# Replacements in a nanobody designed against Tsukamurella acyl carrier protein

Target, acyl carrier protein from Tsukamurella: MEESIREIVARHGRLTRAISEVAGGDDLYSLGLTSHAAVNVMLAIEDRFAIEFPDSDMSKNTFGTMDSIVATVHRLAG

Starting nanobody, numbered sequentially along the chain: QVQLQESGGGLVQAGGSLRLSCAASGTISSIRLFGWYRQAPGKERELVAGIRSSGRTFYADSVKSRFTISRDNAKNTVYLQMNSLKPEDTAVYYCAAYTNSDDMGIYWGQGTQVTVSS

Predicted complex (target, then binder):
Amino acid sequence: MEESIREIVARHGRLTRAISEVAGGDDLYSLGLTSHAAVNVMLAIEDRFAIEFPDSDMSKNTFGTMDSIVATVHRLAG
Amino acid sequence: QVQLQESGGGLVQAGGSLRLSCAASGTISSIRLFGWYRQAPGKERELVAGIRSSGRTFYADSVKSRFTISRDNAKNTVYLQMNSLKPEDTAVYYCAAYTNSDDMGIYWGQGTQVTVSS
């Protein structure tokens, strides 16, 4: 799961650092994630895991770190 | 491919209202989400509101209860109703369309200026 999410973020997040160098707690917005790229990351995750983010999970906090994205996807896919 | 045309921007006094429109053409069936974004000078483009093809909406905290996104499927048009406008809402507003293609493409309109005077 986490490896697939990291691939999606690397492909769509337009980060300033290689995804292999991103720790789970690093602030993705400080690394270059934009609000419109975050929506693209969300949509790609929805396609990959056959889930839909509820409105309550469509916040800046959800996409703030790799850990928060993974935890959210685990909860929704579970 | 998708083309987007915004309209409805202009100058308004604080406390006033404006309604932005975004007319979509091209491969409309491929659009999975419309978004409204705004960009003030020297700032990053930020999400204001979005509407999924299902009709579910979401909003930035800064505009909740004041802005409403809606969609007219017959006209392929998305609207942003902006009430209780503040000078801080001054920006160029952009319509965006997200497609279900493999590239996860984002299509942008040209933008429409909204200026809120105090």

All structures and changes in binding reported here were predicted by computation, not measured.

## Met104→Ile

Met104, in the binder's CDR3, made no stable contact with the target. Replacement with Ile probably made no difference to predicted binding. Ile104 was likewise unengaged, which suggested that neither aliphatic side chain contributed to the interface. The starting design was retained.

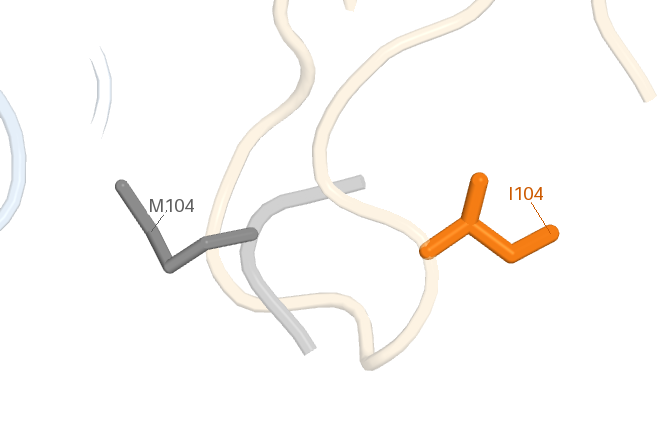
Met104→Ile, with the old binder overlaid on the new pose and no target residue near enough to draw; close-ups show old side chains in gray, new ones in orange and target residues in blue. Dashes in these pictures mark polar contacts in a single prediction; the discussion ignores those that don't recur across predictions.

## Tyr98→Thr

Tyr98, in CDR3, hydrogen-bonded to the backbone of target His36 and lay against Val39, Asn40 and Leu43. The model suggested that Thr hindered recognition of the target. The mutant could not be placed reliably and was dropped. Thr may have been too short to span the helical surface that the ring had covered.

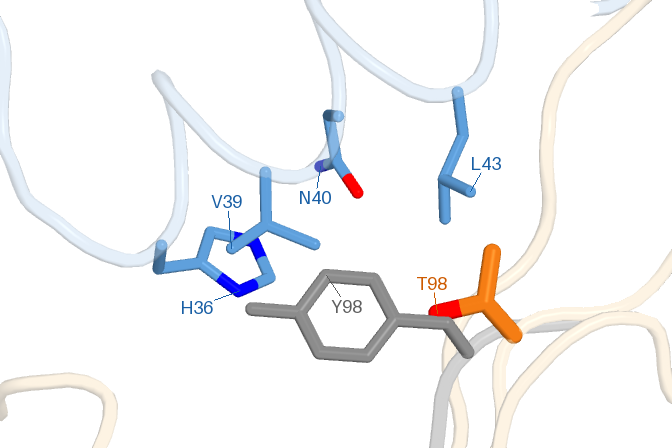
Tyr98→Thr with target His36, Val39, Asn40 and Leu43.

## Thr57→Arg

Thr57, in CDR2, only grazed target Asp55. With Arg in its place, the binder was predicted to be an essentially unchanged partner. Arg57 also only brushed Asp55, so the added positive charge apparently found no salt bridge. Thr was kept.

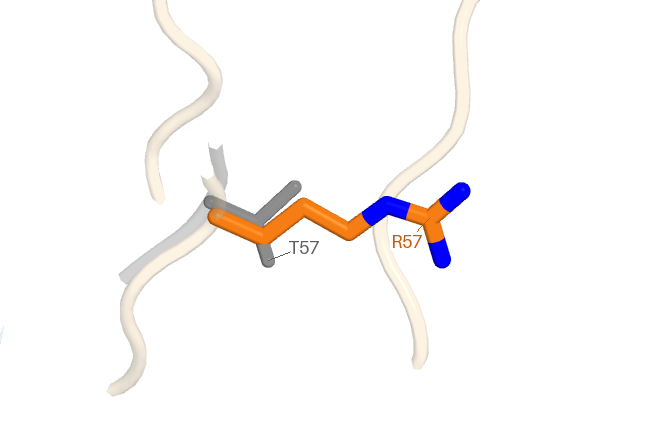
Thr57→Arg, with no target residue near enough to draw.

## Arg32→Val and Tyr98→Phe

Arg32, in CDR1, rested on target Leu43 and formed a salt bridge with Asp47, while Tyr98 contacted His36, Val39, Asn40 and Leu43. In the model, the two replacements rendered the binder far less sticky toward the target. No dependable pose emerged, and neither was kept. The pair removed both a positive charge and a hydrogen-bonding hydroxyl, but their effects could not be separated.

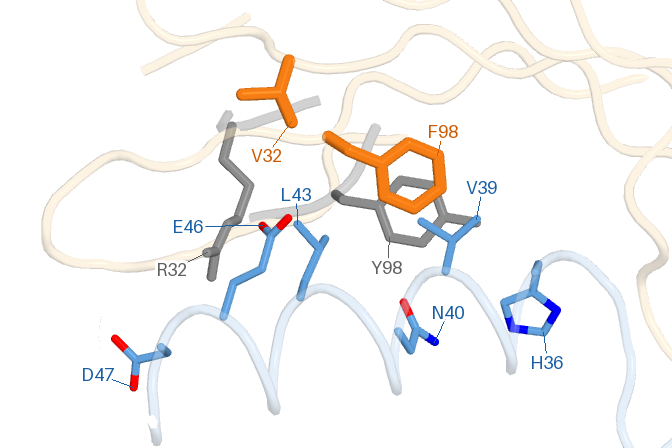
Arg32→Val and Tyr98→Phe with target His36, Val39, Asn40, Leu43, Glu46 and Asp47.

## Arg56→Trp

Arg56, in CDR2, lay along target Glu52 and formed salt bridges with it and Asp55. Set against the best design so far, the Trp mutant was inferior in predicted binding. Trp56 leaned on target Pro54 and Asp55. Elsewhere, binder Lys64 paired with Asp55, and binder Ser101 gained a backbone hydrogen bond to His12 and contact with Leu43. These gains apparently did not offset losing a positive charge beside the acidic loop, and Arg was retained.

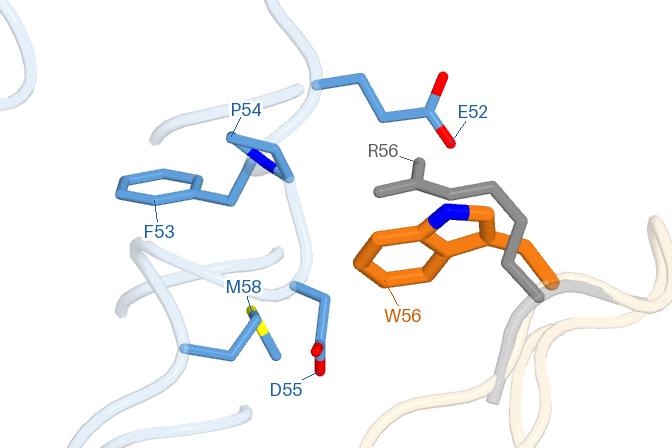
Arg56→Trp with target Glu52, Phe53, Pro54, Asp55 and Met58.

## Phe58→Met

Binder Phe58, in CDR2, packed against the target's Met58. Replacement with Met left the modelled complex about as stable as before. The new side chain preserved that contact, although binder Arg45 lost its backbone hydrogen bond to target Ser35. A flexible hydrophobic chain seemed an adequate substitute for the ring, but the replacement was not adopted.

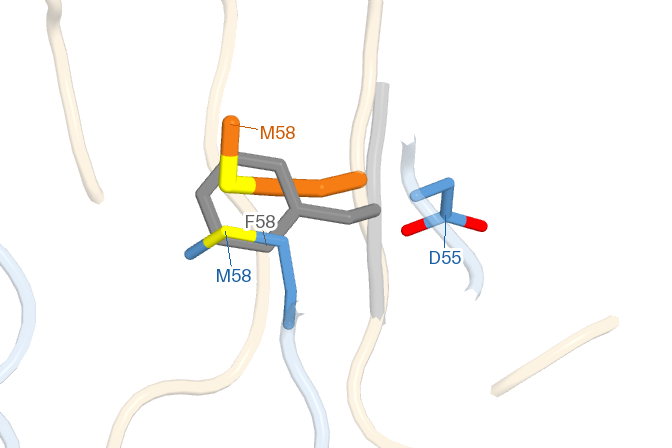
Binder Phe58→Met with target Asp55 and Met58.

## Arg32→Pro

Arg32 linked CDR1 to target Leu43 and Asp47. Replacing it with Pro was predicted to impair binding severely. The mutant's position on the target was uncertain, and it was discarded. Pro could not supply the salt bridge, and its ring may also have distorted the loop backbone.

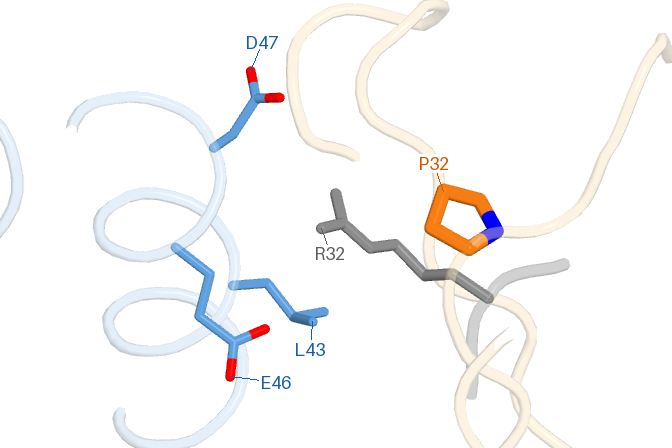
Arg32→Pro with target Leu43, Glu46 and Asp47.

## Arg32→Asn

The same Arg, which spanned target Leu43 and Asp47, was next replaced with Asn. The model suggested that this hindered recognition. Asn32 held no lasting contact, and binder Tyr98 lost its hydrogen bond to the backbone of target His36. Polarity without Arg's length and charge appeared insufficient, so Arg stayed.

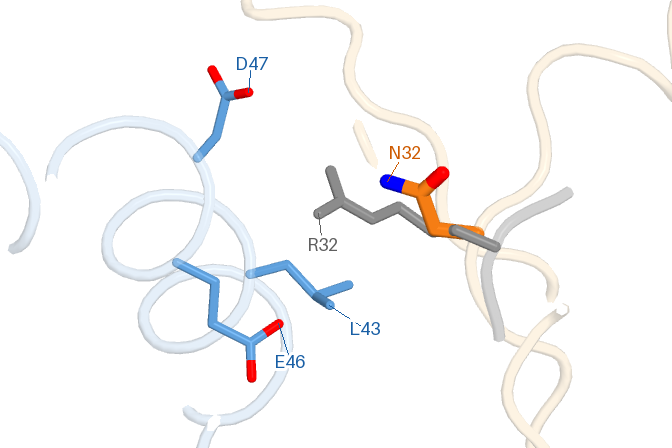
Arg32→Asn with target Leu43, Glu46 and Asp47.

## Phe58→Arg

Binder Phe58 covered the target's Met58. Engineering Arg into this position was predicted to make the binder a looser partner. Arg58 still touched target Met58 and also reached Met42, but formed no salt bridge. Since Met had been tolerated here, the likely cost was an unpaired charge against hydrophobic side chains. Phe was retained.

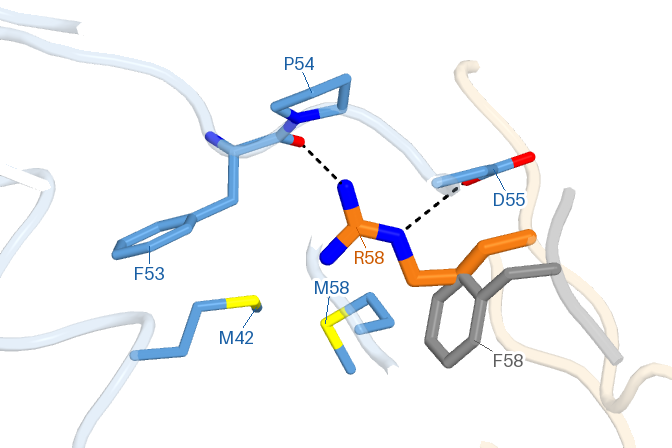
Binder Phe58→Arg with target Met42, Phe53, Pro54, Asp55 and Met58.

## Arg32→Phe and Asp102→Gln

Arg32 engaged target Leu43 and Asp47, whereas Asp102, in CDR3, only skimmed target Arg11. Together, the replacements made the modelled binder much less sticky. No reliable binding arrangement was found, and both were dropped. Loss of Arg32 was a plausible cause, given the single mutants at that position, but the effect of Gln102 was not isolated.

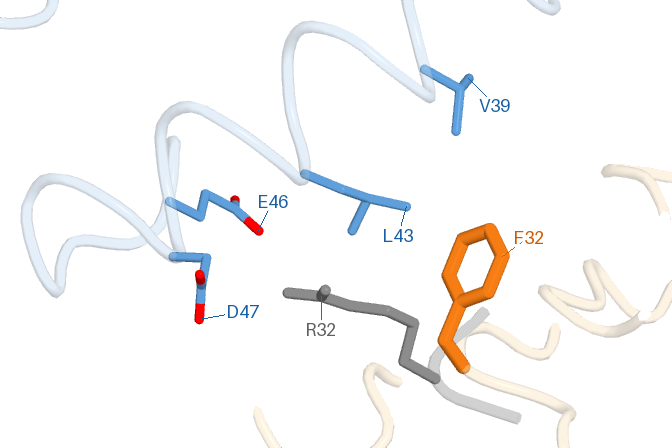
Arg32→Phe with target Val39, Leu43, Glu46 and Asp47.

## Arg52→Asn

Binder Arg52, in CDR2, formed a salt bridge with target Glu46 and rested against target Glu52. The Asn mutant's predicted binding was inferior to that of the best design so far. Asn52 made only glancing contact with Glu52, although binder Ser101 gained a backbone hydrogen bond to target His12 and contact with Ala44. A short, neutral amide probably suited this acidic patch poorly, and Arg was kept.

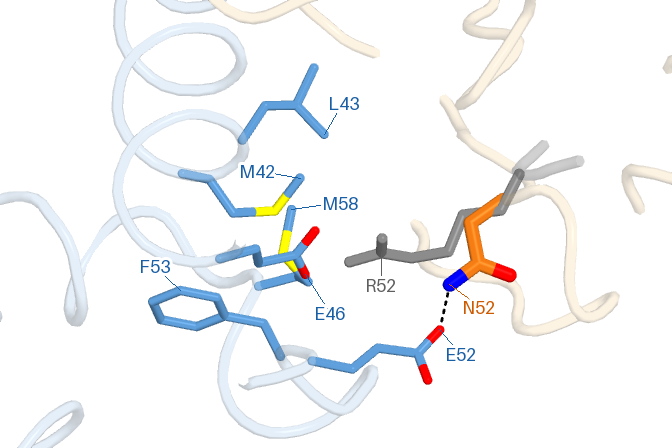
Binder Arg52→Asn with target Met42, Leu43, Glu46, Glu52, Phe53 and Met58.

## Arg32→Trp and Asp102→Trp

Binder Arg32 contacted target Leu43 and Asp47, and binder Asp102 lay at the fringe of Arg11. Replacing both with Trp was predicted to destabilize the complex greatly. The model gave no trustworthy pose, and the starting design remained the best so far. The missing Arg32 salt bridge may again have been responsible, though crowding by either large ring could not be excluded.

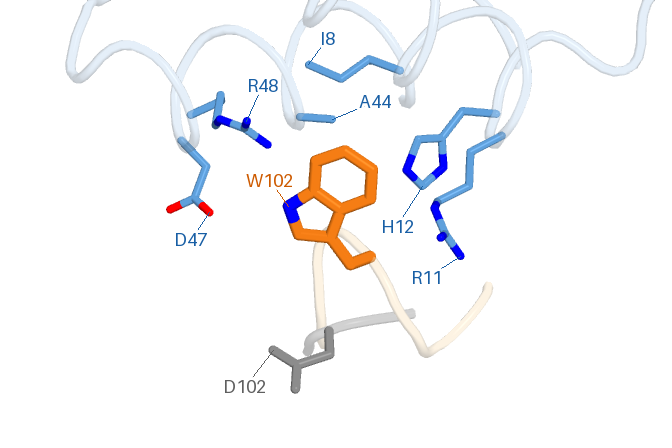
Asp102→Trp with target Ile8, Arg11, His12, Ala44, Asp47 and Arg48.

## Met104→Tyr and Gly105→Ala

Neither Met104 nor Gly105, neighbors in CDR3, touched the target consistently. The double replacement was predicted to improve binding and was carried forward. Tyr104 settled against target His12, Leu43, Ala44 and Asp47, with a hydrogen bond to Asp47 and a backbone hydrogen bond to Asn40. Ala105 made no stable contact. A ring with a polar tip plausibly suited this mixed surface better than Met or Ile, but Ala105 may also have shaped the loop, so neither replacement could be credited alone.

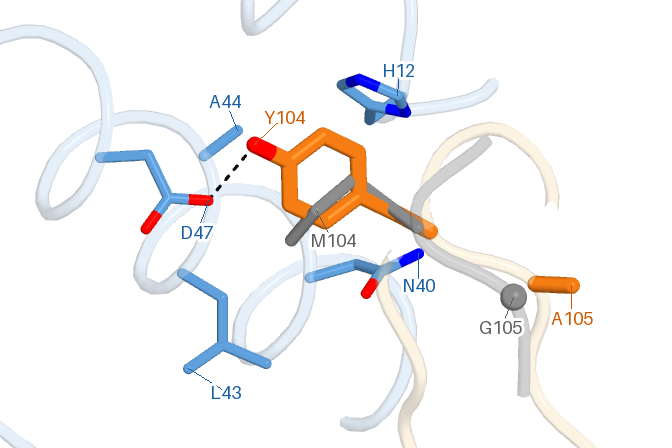
Met104→Tyr and Gly105→Ala with target His12, Asn40, Leu43, Ala44 and Asp47.

## Leu33→Thr

Leu33, in CDR1, sat against target Val39. The model suggested that Thr hindered recognition relative to the best design so far. Thr33 lost Val39 and only grazed Leu43. Binder Tyr104 also lost contact with Leu43, while binder Asp103 moved against target Arg11. The smaller, more polar side chain probably covered the hydrophobic patch less well, and Leu was retained.

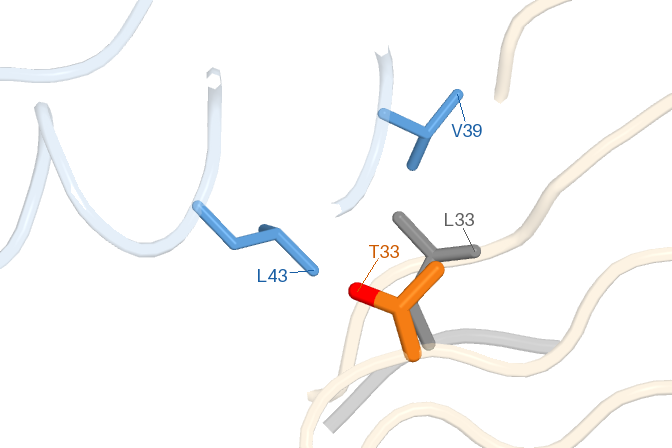
Leu33→Thr with target Val39 and Leu43.

## Asp102→Tyr

In the best design so far, binder Asp102 had no persistent contact with the target. With Tyr there, the binder was predicted to be a tighter partner, and the replacement was carried forward. Tyr102 only brushed target Arg11, and binder Tyr104 no longer packed against Asp47, so the contacts did not explain the gain.

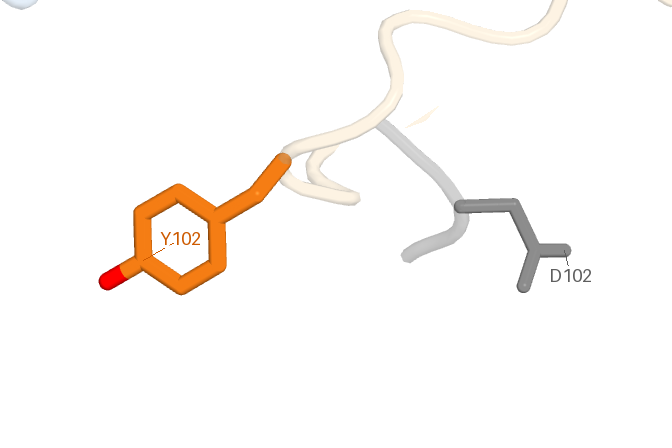
Asp102→Tyr, with the old binder overlaid on the new pose and no target residue near enough to draw.

## Tyr98→His

Binder Tyr98 hydrogen-bonded to the backbone of target His36 and covered Val39, Asn40 and Leu43. In the model, His rendered the binder stickier than the best design so far, and it was kept. His98 lay against His36, Val39 and Leu43 and hydrogen-bonded to Asn40. Salt bridges also appeared between binder Arg32 and target Glu46, and between binder Asp103 and target Arg11. Unlike Thr, His preserved a ring, and its smaller size relative to Tyr may have let the neighboring loops settle closer.

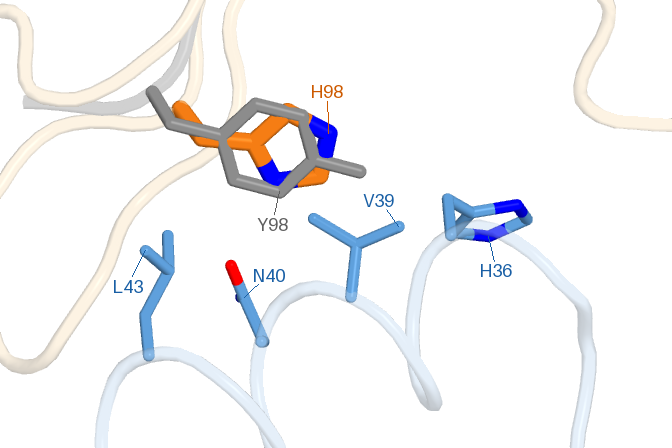
Tyr98→His with target His36, Val39, Asn40 and Leu43.

## The best design and the target's preferences

The best design overall carried Tyr98→His, Asp102→Tyr, Met104→Tyr and Gly105→Ala. Its interface was modelled with confidence, and its predicted binding was far better than that of the starting nanobody.

Final sequence: QVQLQESGGGLVQAGGSLRLSCAASGTISSIRLFGWYRQAPGKERELVAGIRSSGRTFYADSVKSRFTISRDNAKNTVYLQMNSLKPEDTAVYYCAAHTNSYDYAIYWGQGTQVTVSS

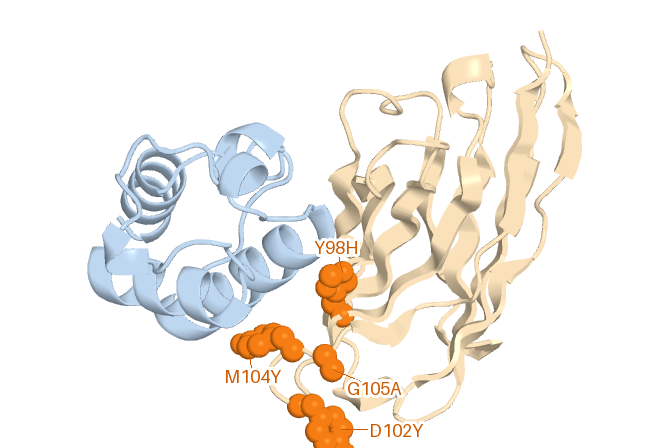
The whole final complex, with the target in pale blue, the binder in pale orange and side chains that differ from the start as orange spheres.

The predictions favored long, positively charged side chains at binder positions 32, 52 and 56, facing target Glu46, Asp47 and Glu52. They favored hydrophobic residues opposite hydrophobic ones: Leu33 against target Val39, and Phe or Met at binder position 58 against target Met58. In CDR3, they favored rings able to hydrogen-bond, with His98 over target His36, Val39 and Leu43, and Tyr104, tested only alongside Ala105, among His12, Leu43, Ala44 and Asp47. Tyr was also preferred at position 102, for unclear reasons.

Binder Tyr37, Arg45, Leu47, Ile106 and Trp108 engaged target Ser35, His36 and Asn40, and binder Asp103 paired with Arg11, but none of these was varied. The predictions disfavored small polar residues at binder positions 33 and 98, Arg at 58, and neutral replacements of Arg52, Arg56 and, above all, Arg32.